Engineer: A methionine stands out on a helix at the centre of the site on our target, a DUF4406 domain-containing protein from Gordonia.

The target sequence is MAAHRIYISGPMTGYPSFNFPAFEQAANMLRAIGYDVVSPHEFGEEGEGKSWADYLREDLIAMLDGCTAVATLTGWEESRGAQLEVHVASALEMRVERLEWWAAQPVFGSAV

The starting nanobody is QVQLQESGGGLVQAGGSLRLSCAASGRIFSNDVMAWFRQTPGKEREFVAAISMGTGMTLYADSVKGRLTISRGNAKNTVSLQMNVLKPDDTAVYYCAAARPGKSRAPRYWGQGTQVTVSS

Folding the sequences together gives this model.
């Protein structure tokens, strides 16, 4: 049984549409597998007068408010924000793994 | 409303192959996920494989990686599961499932299931 609430961490700044399609795809796939998911593409919008630090603060709050693990997207290693999220998660001893690793674990769907 | 119908199950000797198909009646959107789960008696359904209907991205359980392949079928609104090098441990009822975008952590639609039995 997958009990994790997984935060999705990956690059947004500098990508077309802030990489929302990649975040949406990952969230949809992990939820279909059976995980509970929190993804930054589902809250906060560019253009609200927010700074990069404002977005990072919101993302960190969402990750720390009940997520137990992190799934990383391709390119997170080159993203300053994702690197910080992973650093914080690692310091808090949360499991941090790439998206494909989470799918590979024994995951049981709901009973019919 | 989506209805799912599995086919292709049966009895096969260990090391053999089967191809399962799942046909969806109703509307499948490009951001929908279709998946296969399997269940043995006394256990919960286990995730096997998933595919994004729009991008074709696939994810697999470790227990099947390299042996089973999910793909979009050639027929409209179908997915398939190619099962190679089958082991007795692969014996289960295989369920096709479909999930809509949203915060639900489970597929919304399920098929009736098709039995796969692998004899040694």
């Amino acid at each position: 049984m997958a009990a994790h609430r997984i935060y999705i961490s990956g690059p947004m700044t500098g990508y077309p549409s802030f990489n929302f399609p990649a975040f949406e795809q990952a969230a949809n796939m992990l939820r279909a597998i059976g995980y509970d998911v929190v993804s930054p593409h589902e809250f906060g919008e560019e253009g609200e007068g927010k700074s990069w630090a404002d977005y990072l603060r919101e993302d960190l709050i969402a990750m720390l408010d009940g997520c137990t693990a992190v799934a990383t997207l391709t390119g997170w290693e080159e993203s300053r924000g994702a690197q910080l999220e992973v650093h914080v998660a690692s310091a808090l001893e949360m499991r941090v793994e790439r998206l494909e690793w989470w799918a590979a674990q024994p995951v049981f769907g709901s009973a019919v | 409303q989506v209805q799912l119908q599995e086919s292709g199950g049966g009895l096969v000797q260990a090391g053999g192959s089967l191809r399962l198909s799942c046909a969806a009646s109703g509307r499948i959107f490009s951001n929908d996920v279709m998946a296969w789960f399997r269940q043995t008696p006394g256990k919960e359904r286990e995730f096997v494989a998933a595919i994004s209907m729009g991008t074709g991205m696939t994810l697999y359980a470790d227990s099947v990686k390299g042996r089973l392949t999910i793909s979009r079928g050639n027929a409209k609104n179908t997915v398939s599961l190619q099962m190679n090098v089958l082991k007795p441990d692969d014996t289960a009822v295989y369920y096709c499932a479909a999930a809509r975008p949203g915060k639900s952590r489970a597929p919304r639609y399920w098929g009736q299931g098709t039995q796969v039995t692998v004899s040694s």

Analyst: All structures and binding effects here come from computation, not experiment. Numbering is sequential along each chain, rather than an antibody scheme. That methionine is target Met29, and the starting nanobody, our first reference, covers its helix and a loop around target Phe108.

Engineer: Take M57V, A99G and R105F. Binder Met57 lies against target Gln25 and binder Ala99 against target Ala32, while binder Arg105 touches target Asp36 and hydrogen-bonds to the Gly34 backbone.

Analyst: Predicted affinity falls sharply, and no reliable pose emerges. Smaller side chains and a lost charge could each contribute.

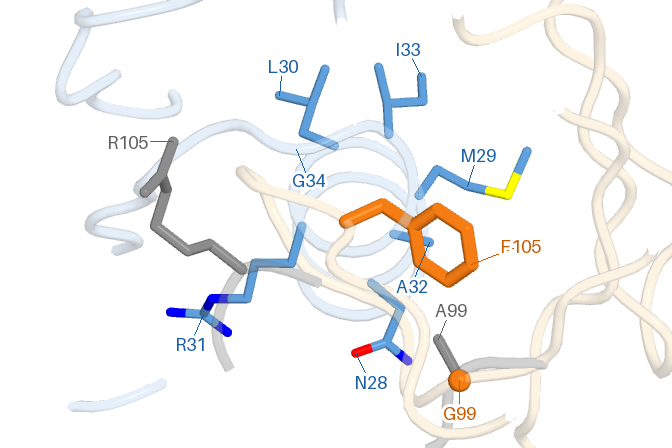
R105F and A99G overlaid on the reference pose near target Ala32 and Gly34, with old side chains gray, new ones orange and target residues blue. In every panel, a dashed line is a polar contact in that particular model; a bond that most other predictions lack is treated as absent in the text.

Engineer: What about T55H, P101S and R105Y? Binder Thr55 hydrogen-bonds to target Gln25, binder Pro101 grazes target Asn28, and binder Arg105 is replaced again.

Analyst: This mutant ranks far lower, with its placement uncertain. Losing proline may loosen CDR3, though the substitutions cannot be separated.

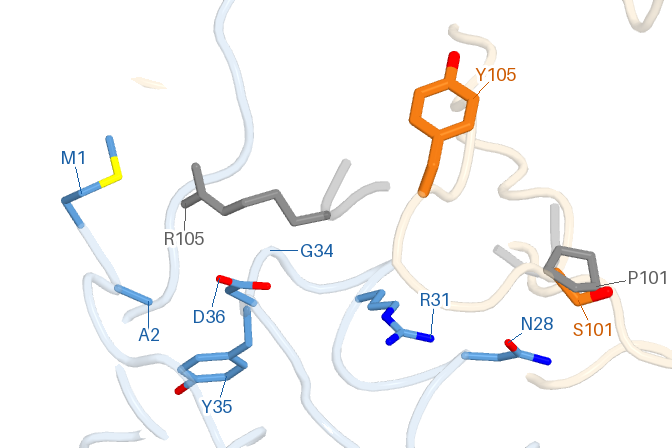
R105Y and P101S overlaid on the reference pose near target Asn28 and Asp36.

Engineer: And S52R, G102S and R105A? Besides Arg105, these replace binder Ser52, which brushes target Gln25 and Met29, and binder Gly102, whose backbone hydrogen-bonds to target Arg31.

Analyst: Computed binding goes down steeply, leaving no dependable pose. Removing the positive charge beside target Asp36 is one possible cause.

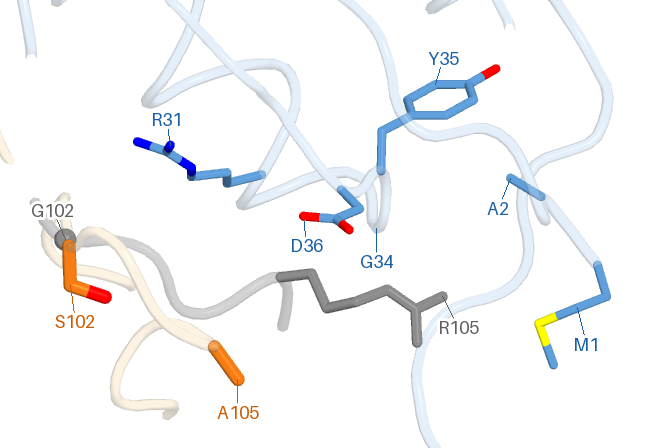
R105A and G102S overlaid on the reference pose near target Arg31 and Asp36.

Engineer: Next come M57F in CDR2 and S104R in CDR3. Binder Met57 rests on target Gln25, and binder Ser104 skims target Arg31.

Analyst: Predicted affinity rises greatly, making this the reference. Binder Phe57 covers target Gln25, Met29 and Leu99. Binder Arg104 forms a salt bridge with target Asp36 and a backbone hydrogen bond with target Val37, despite the like charge of target Arg5 nearby. Broader hydrophobic packing and charge pairing may both help.

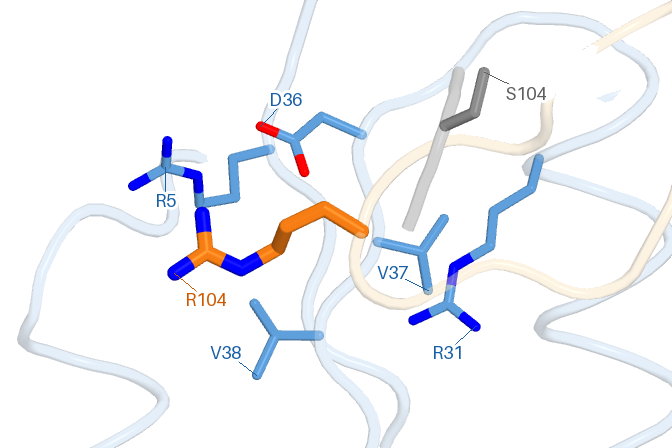
S104R, with the old binder overlaid on the new pose, near target Arg5, Asp36 and Val37.

Engineer: How about S52E, R105K and R108H? Binder Ser52 has little contact, while binder Arg105 and Arg108 touch target Asp36 and Ala32 respectively.

Analyst: Computed binding is essentially unchanged, so the reference stays. Binder Glu52 hydrogen-bonds to target Gln25, binder His108 to the target's Ala32 backbone, and binder Lys105 still meets target Asp36. Added hydrogen bonds need not bring a net gain.

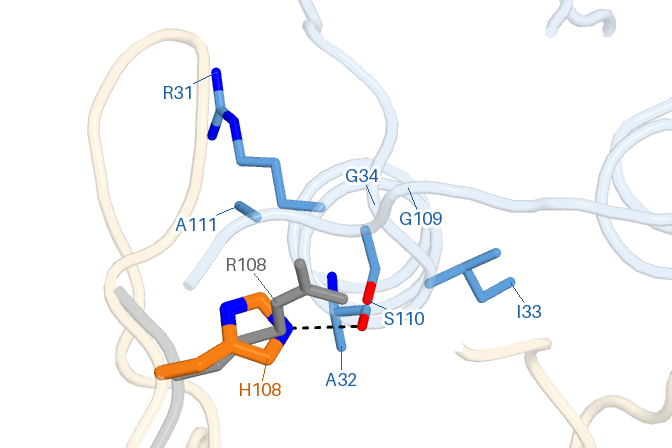
R108H near target Ala32 and Ile33.

Engineer: Consider S52G, G102H and R105G, at the binder positions beside target Gln25, Arg31 and Asp36 respectively.

Analyst: The mutant is much less likely to bind, by the model, and has no credible pose. Every uncharged replacement of binder Arg105 accompanies a steep drop while lysine is tolerated, suggesting charge matters, though none is tested alone.

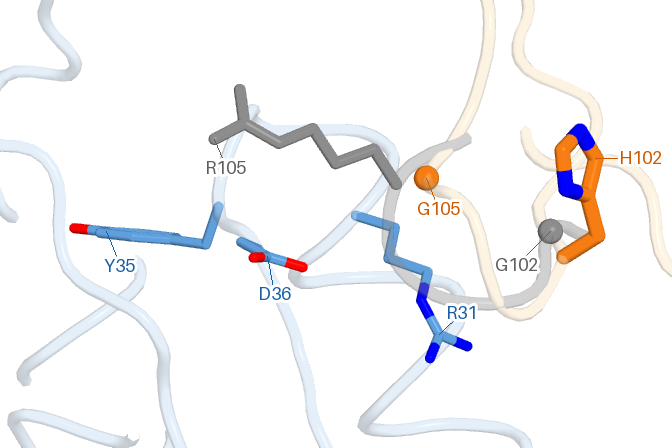
R105G and G102H near target Arg31 and Asp36.

Engineer: What of A106W and R108L in CDR3? Binder Ala106 sits against target Arg31, and binder Arg108 against target Ala32.

Analyst: The pair is predicted to weaken binding greatly, with no convincing pose. Tryptophan may be too bulky so close to the helix.

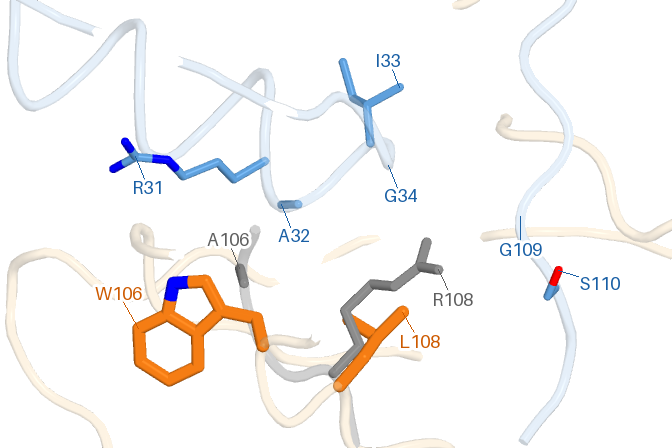
R108L and A106W overlaid on the reference pose near target Arg31 and Ala32.

Engineer: Now N31S, S52Y and R108H. Binder Asn31 in CDR1 hydrogen-bonds to target Glu24 and Asn28, binder Ser52 grazes the helix, and binder Arg108 touches target Ala32.

Analyst: This ranks higher and becomes the reference. Binder Tyr52 spreads across target Gln25, Asn28 and Met29, and binder Ser31 keeps the backbone bond to target Asn28. In CDR3, His108 has no steady contact and Arg104 loosens its hold, while Ala106 gains a backbone bond with target Arg31. The tyrosine plausibly fills spare room, but its effect is not isolated.

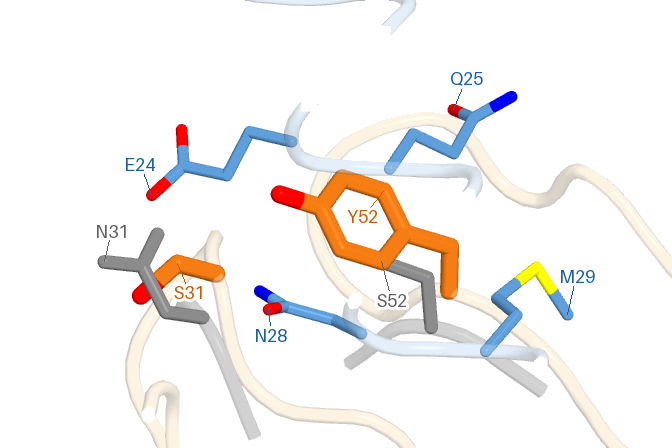
S52Y and N31S near target Glu24, Gln25, Asn28 and Met29.

Engineer: Then Y52N and R104Y? Binder Tyr52 covers the helix, while binder Arg104 now only brushes target Arg31.

Analyst: Computed binding drops a long way, and the pose is unresolved. Asparagine probably cannot match the ring's coverage, though losing the arginine may also count.

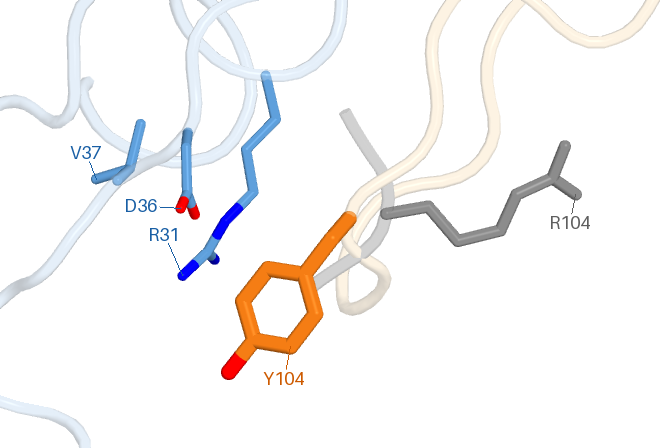
R104Y near target Arg31, Asp36 and Val37.

Engineer: What about S31N and T55F? Binder Ser31 bonds through its backbone to target Asn28, and binder Thr55 hydrogen-bonds to target Gln25.

Analyst: It ranks far lower. The pose shifts, neither new residue holds a contact, and binder Arg45 loses its backbone bond with target Gly109. Asparagine is compatible with earlier references, so suspicion falls on phenylalanine, whose ring cannot replace the threonine's hydrogen bond.

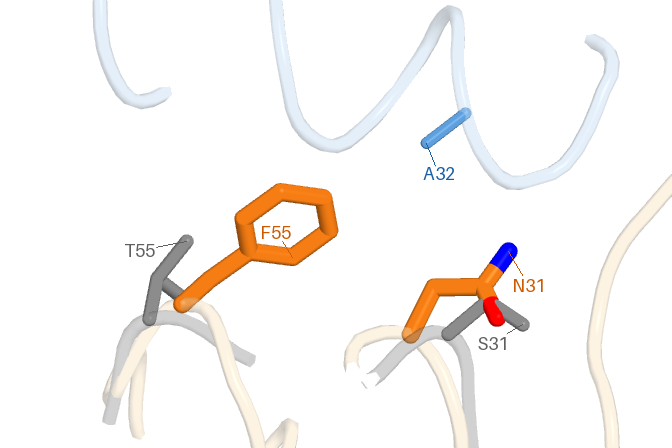
S31N and T55F, with the old binder overlaid on the new pose, near target Ala32.

Engineer: Take V33D, L59Q and G102Y. Binder Val33 contacts target Asn28, Met29 and Ala32, and binder Leu59 contacts target Met29, Ile33, Glu100 and Ala103. Binder Gly102 bonds to target Arg31.

Analyst: Predicted affinity falls heavily, with no trustworthy pose. Burying polar groups against this largely hydrophobic patch is probably costly.

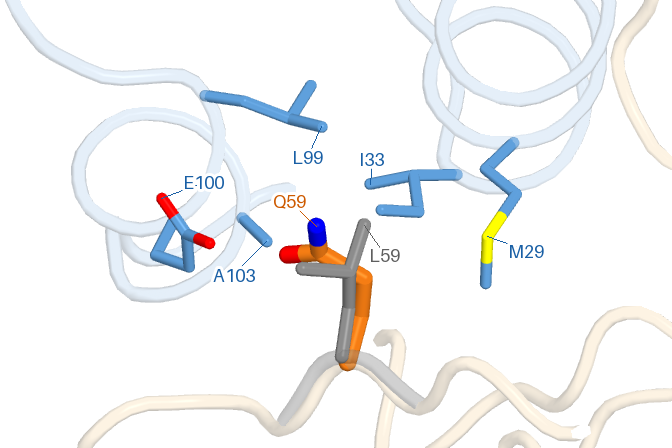
L59Q overlaid on the reference pose near target Met29, Ile33 and Ala103.

Engineer: And S31L, F57Y and G102Y? Binder Ser31 and Gly102 make backbone bonds to the helix, and binder Phe57 lies on target Gln25 and Leu99.

Analyst: These are predicted to weaken binding severely, and the placement is unclear. The drop cannot be pinned on Tyr57's added hydroxyl, since the other positions also gain bulk.

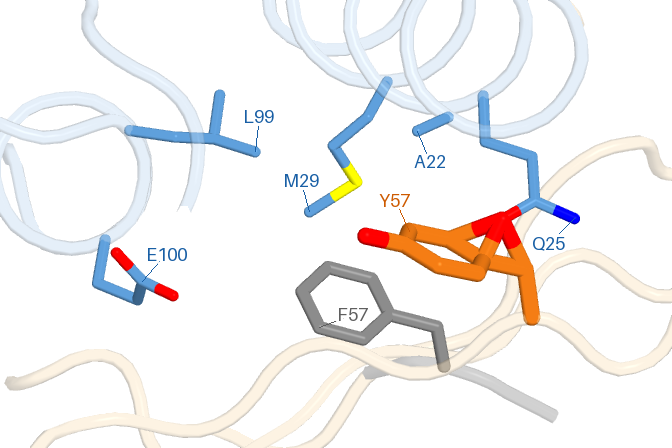
F57Y near target Gln25, Met29 and Leu99.

Engineer: How do V33L, F57Q and L59W fare? Binder Val33 and Leu59 flank target Met29, with binder Phe57 on target Gln25 and Leu99.

Analyst: They rank much lower, without a reliable pose. Larger residues may crowd the methionine, while glutamine gives up aromatic packing.

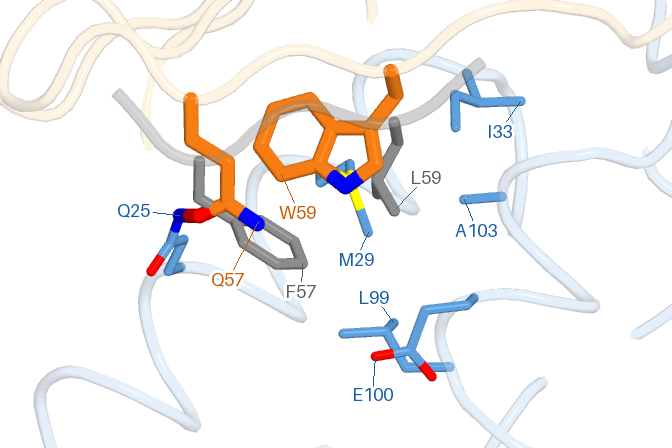
L59W and F57Q near target Gln25, Met29, Ile33 and Leu99.

Engineer: Consider T55N, F57L and G102D, replacing the binder's hydrogen bond to target Gln25, its ring on target Leu99 and its glycine at target Arg31.

Analyst: Computed binding goes down. Binder Asn55 keeps the hydrogen bond, but Leu57 touches target Gln25 and Met29 without reaching target Leu99. Binder Asp102 makes no lasting contact, and CDR3 rearranges: Arg104 reaches target Glu42 while Arg105 leaves target Asp36. Shorter reach and a disturbed loop could both matter.

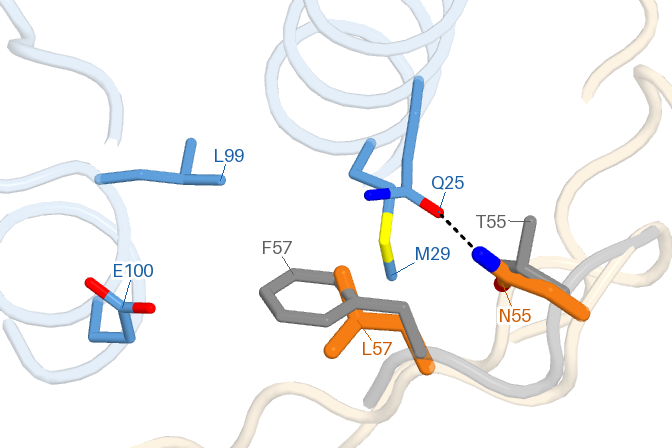
F57L and T55N near target Gln25, Met29 and Leu99.

Engineer: What about S31G and Y52G? Both binder residues meet target Asn28, and the tyrosine also covers target Gln25 and Met29.

Analyst: The model makes binding far less likely and finds no firm pose. Removing the ring presumably leaves a gap, and glycines may loosen both loops.

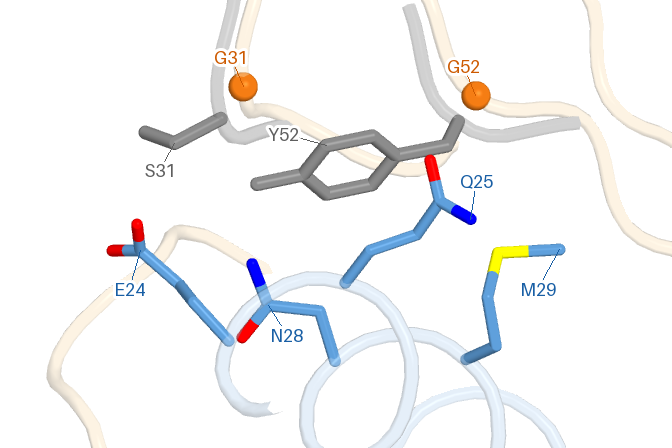
Y52G and S31G near target Gln25, Asn28 and Met29.

Engineer: And V33I with L59Y? Binder Val33 and Leu59 share target Met29, also touching target Ala32 and Ile33 respectively.

Analyst: Predicted affinity falls steeply, with no dependable pose. Both side chains grow, suggesting a tight fit, though either could be responsible.

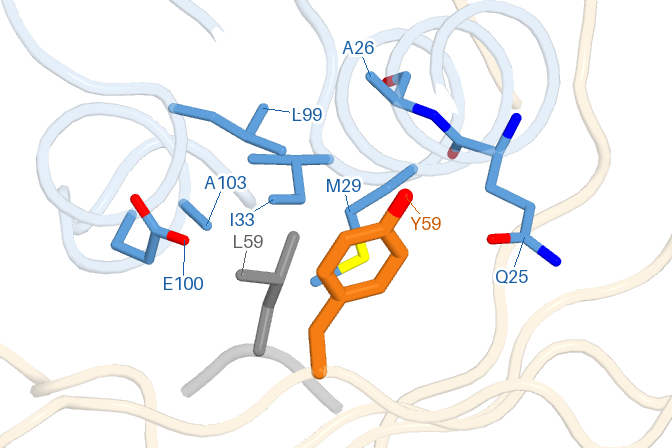
L59Y near target Met29, Ile33 and Ala103.

Engineer: Which design comes out best overall?

Analyst: The one carrying N31S, S52Y, M57F, S104R and R108H, which ranks far above the start and has a confidently predicted interface.

Its sequence is QVQLQESGGGLVQAGGSLRLSCAASGRIFSSDVMAWFRQTPGKEREFVAAIYMGTGFTLYADSVKGRLTISRGNAKNTVSLQMNVLKPDDTAVYYCAAARPGKRRAPHYWGQGTQVTVSS

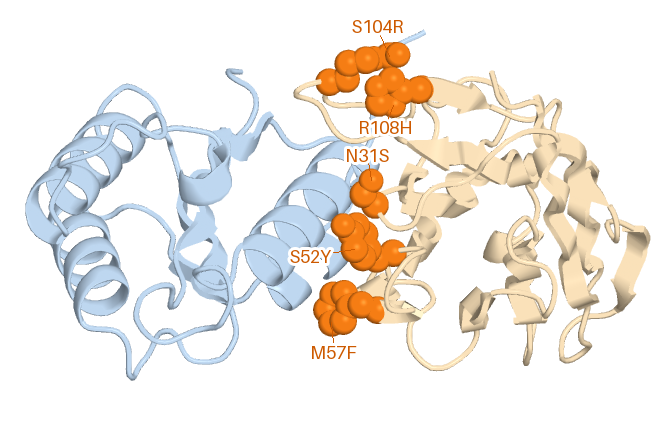
The final complex, with the target pale blue, the binder pale orange and side chains differing from the start as orange spheres.

Engineer: So what does this target want from a binder?

Analyst: The predictions favor hydrophobic cover around target Met29, with binder Val33 and Leu59 kept at their present size, Tyr52 along the helix and Phe57 reaching target Leu99. At the edges they favor a small hydrogen-bonding side chain at binder 55, glycine at 102 and a positive residue at 105 beside target Asp36. Binder Arg104 is retained, though its salt bridge is absent from the final interface.

The framework contributes too, although it is never varied: binder Phe37 and Phe47 cover target Ile33, and binder Arg45, Phe47 and Asp62 make backbone bonds with target Gly109, Val107 and Ala104 respectively.

With the caution that substitutions always come in groups, the predictions argue against polar or larger residues at binder 33 and 59, bulk at 55, 102 and 106, and giving up the rings at 52 and 57.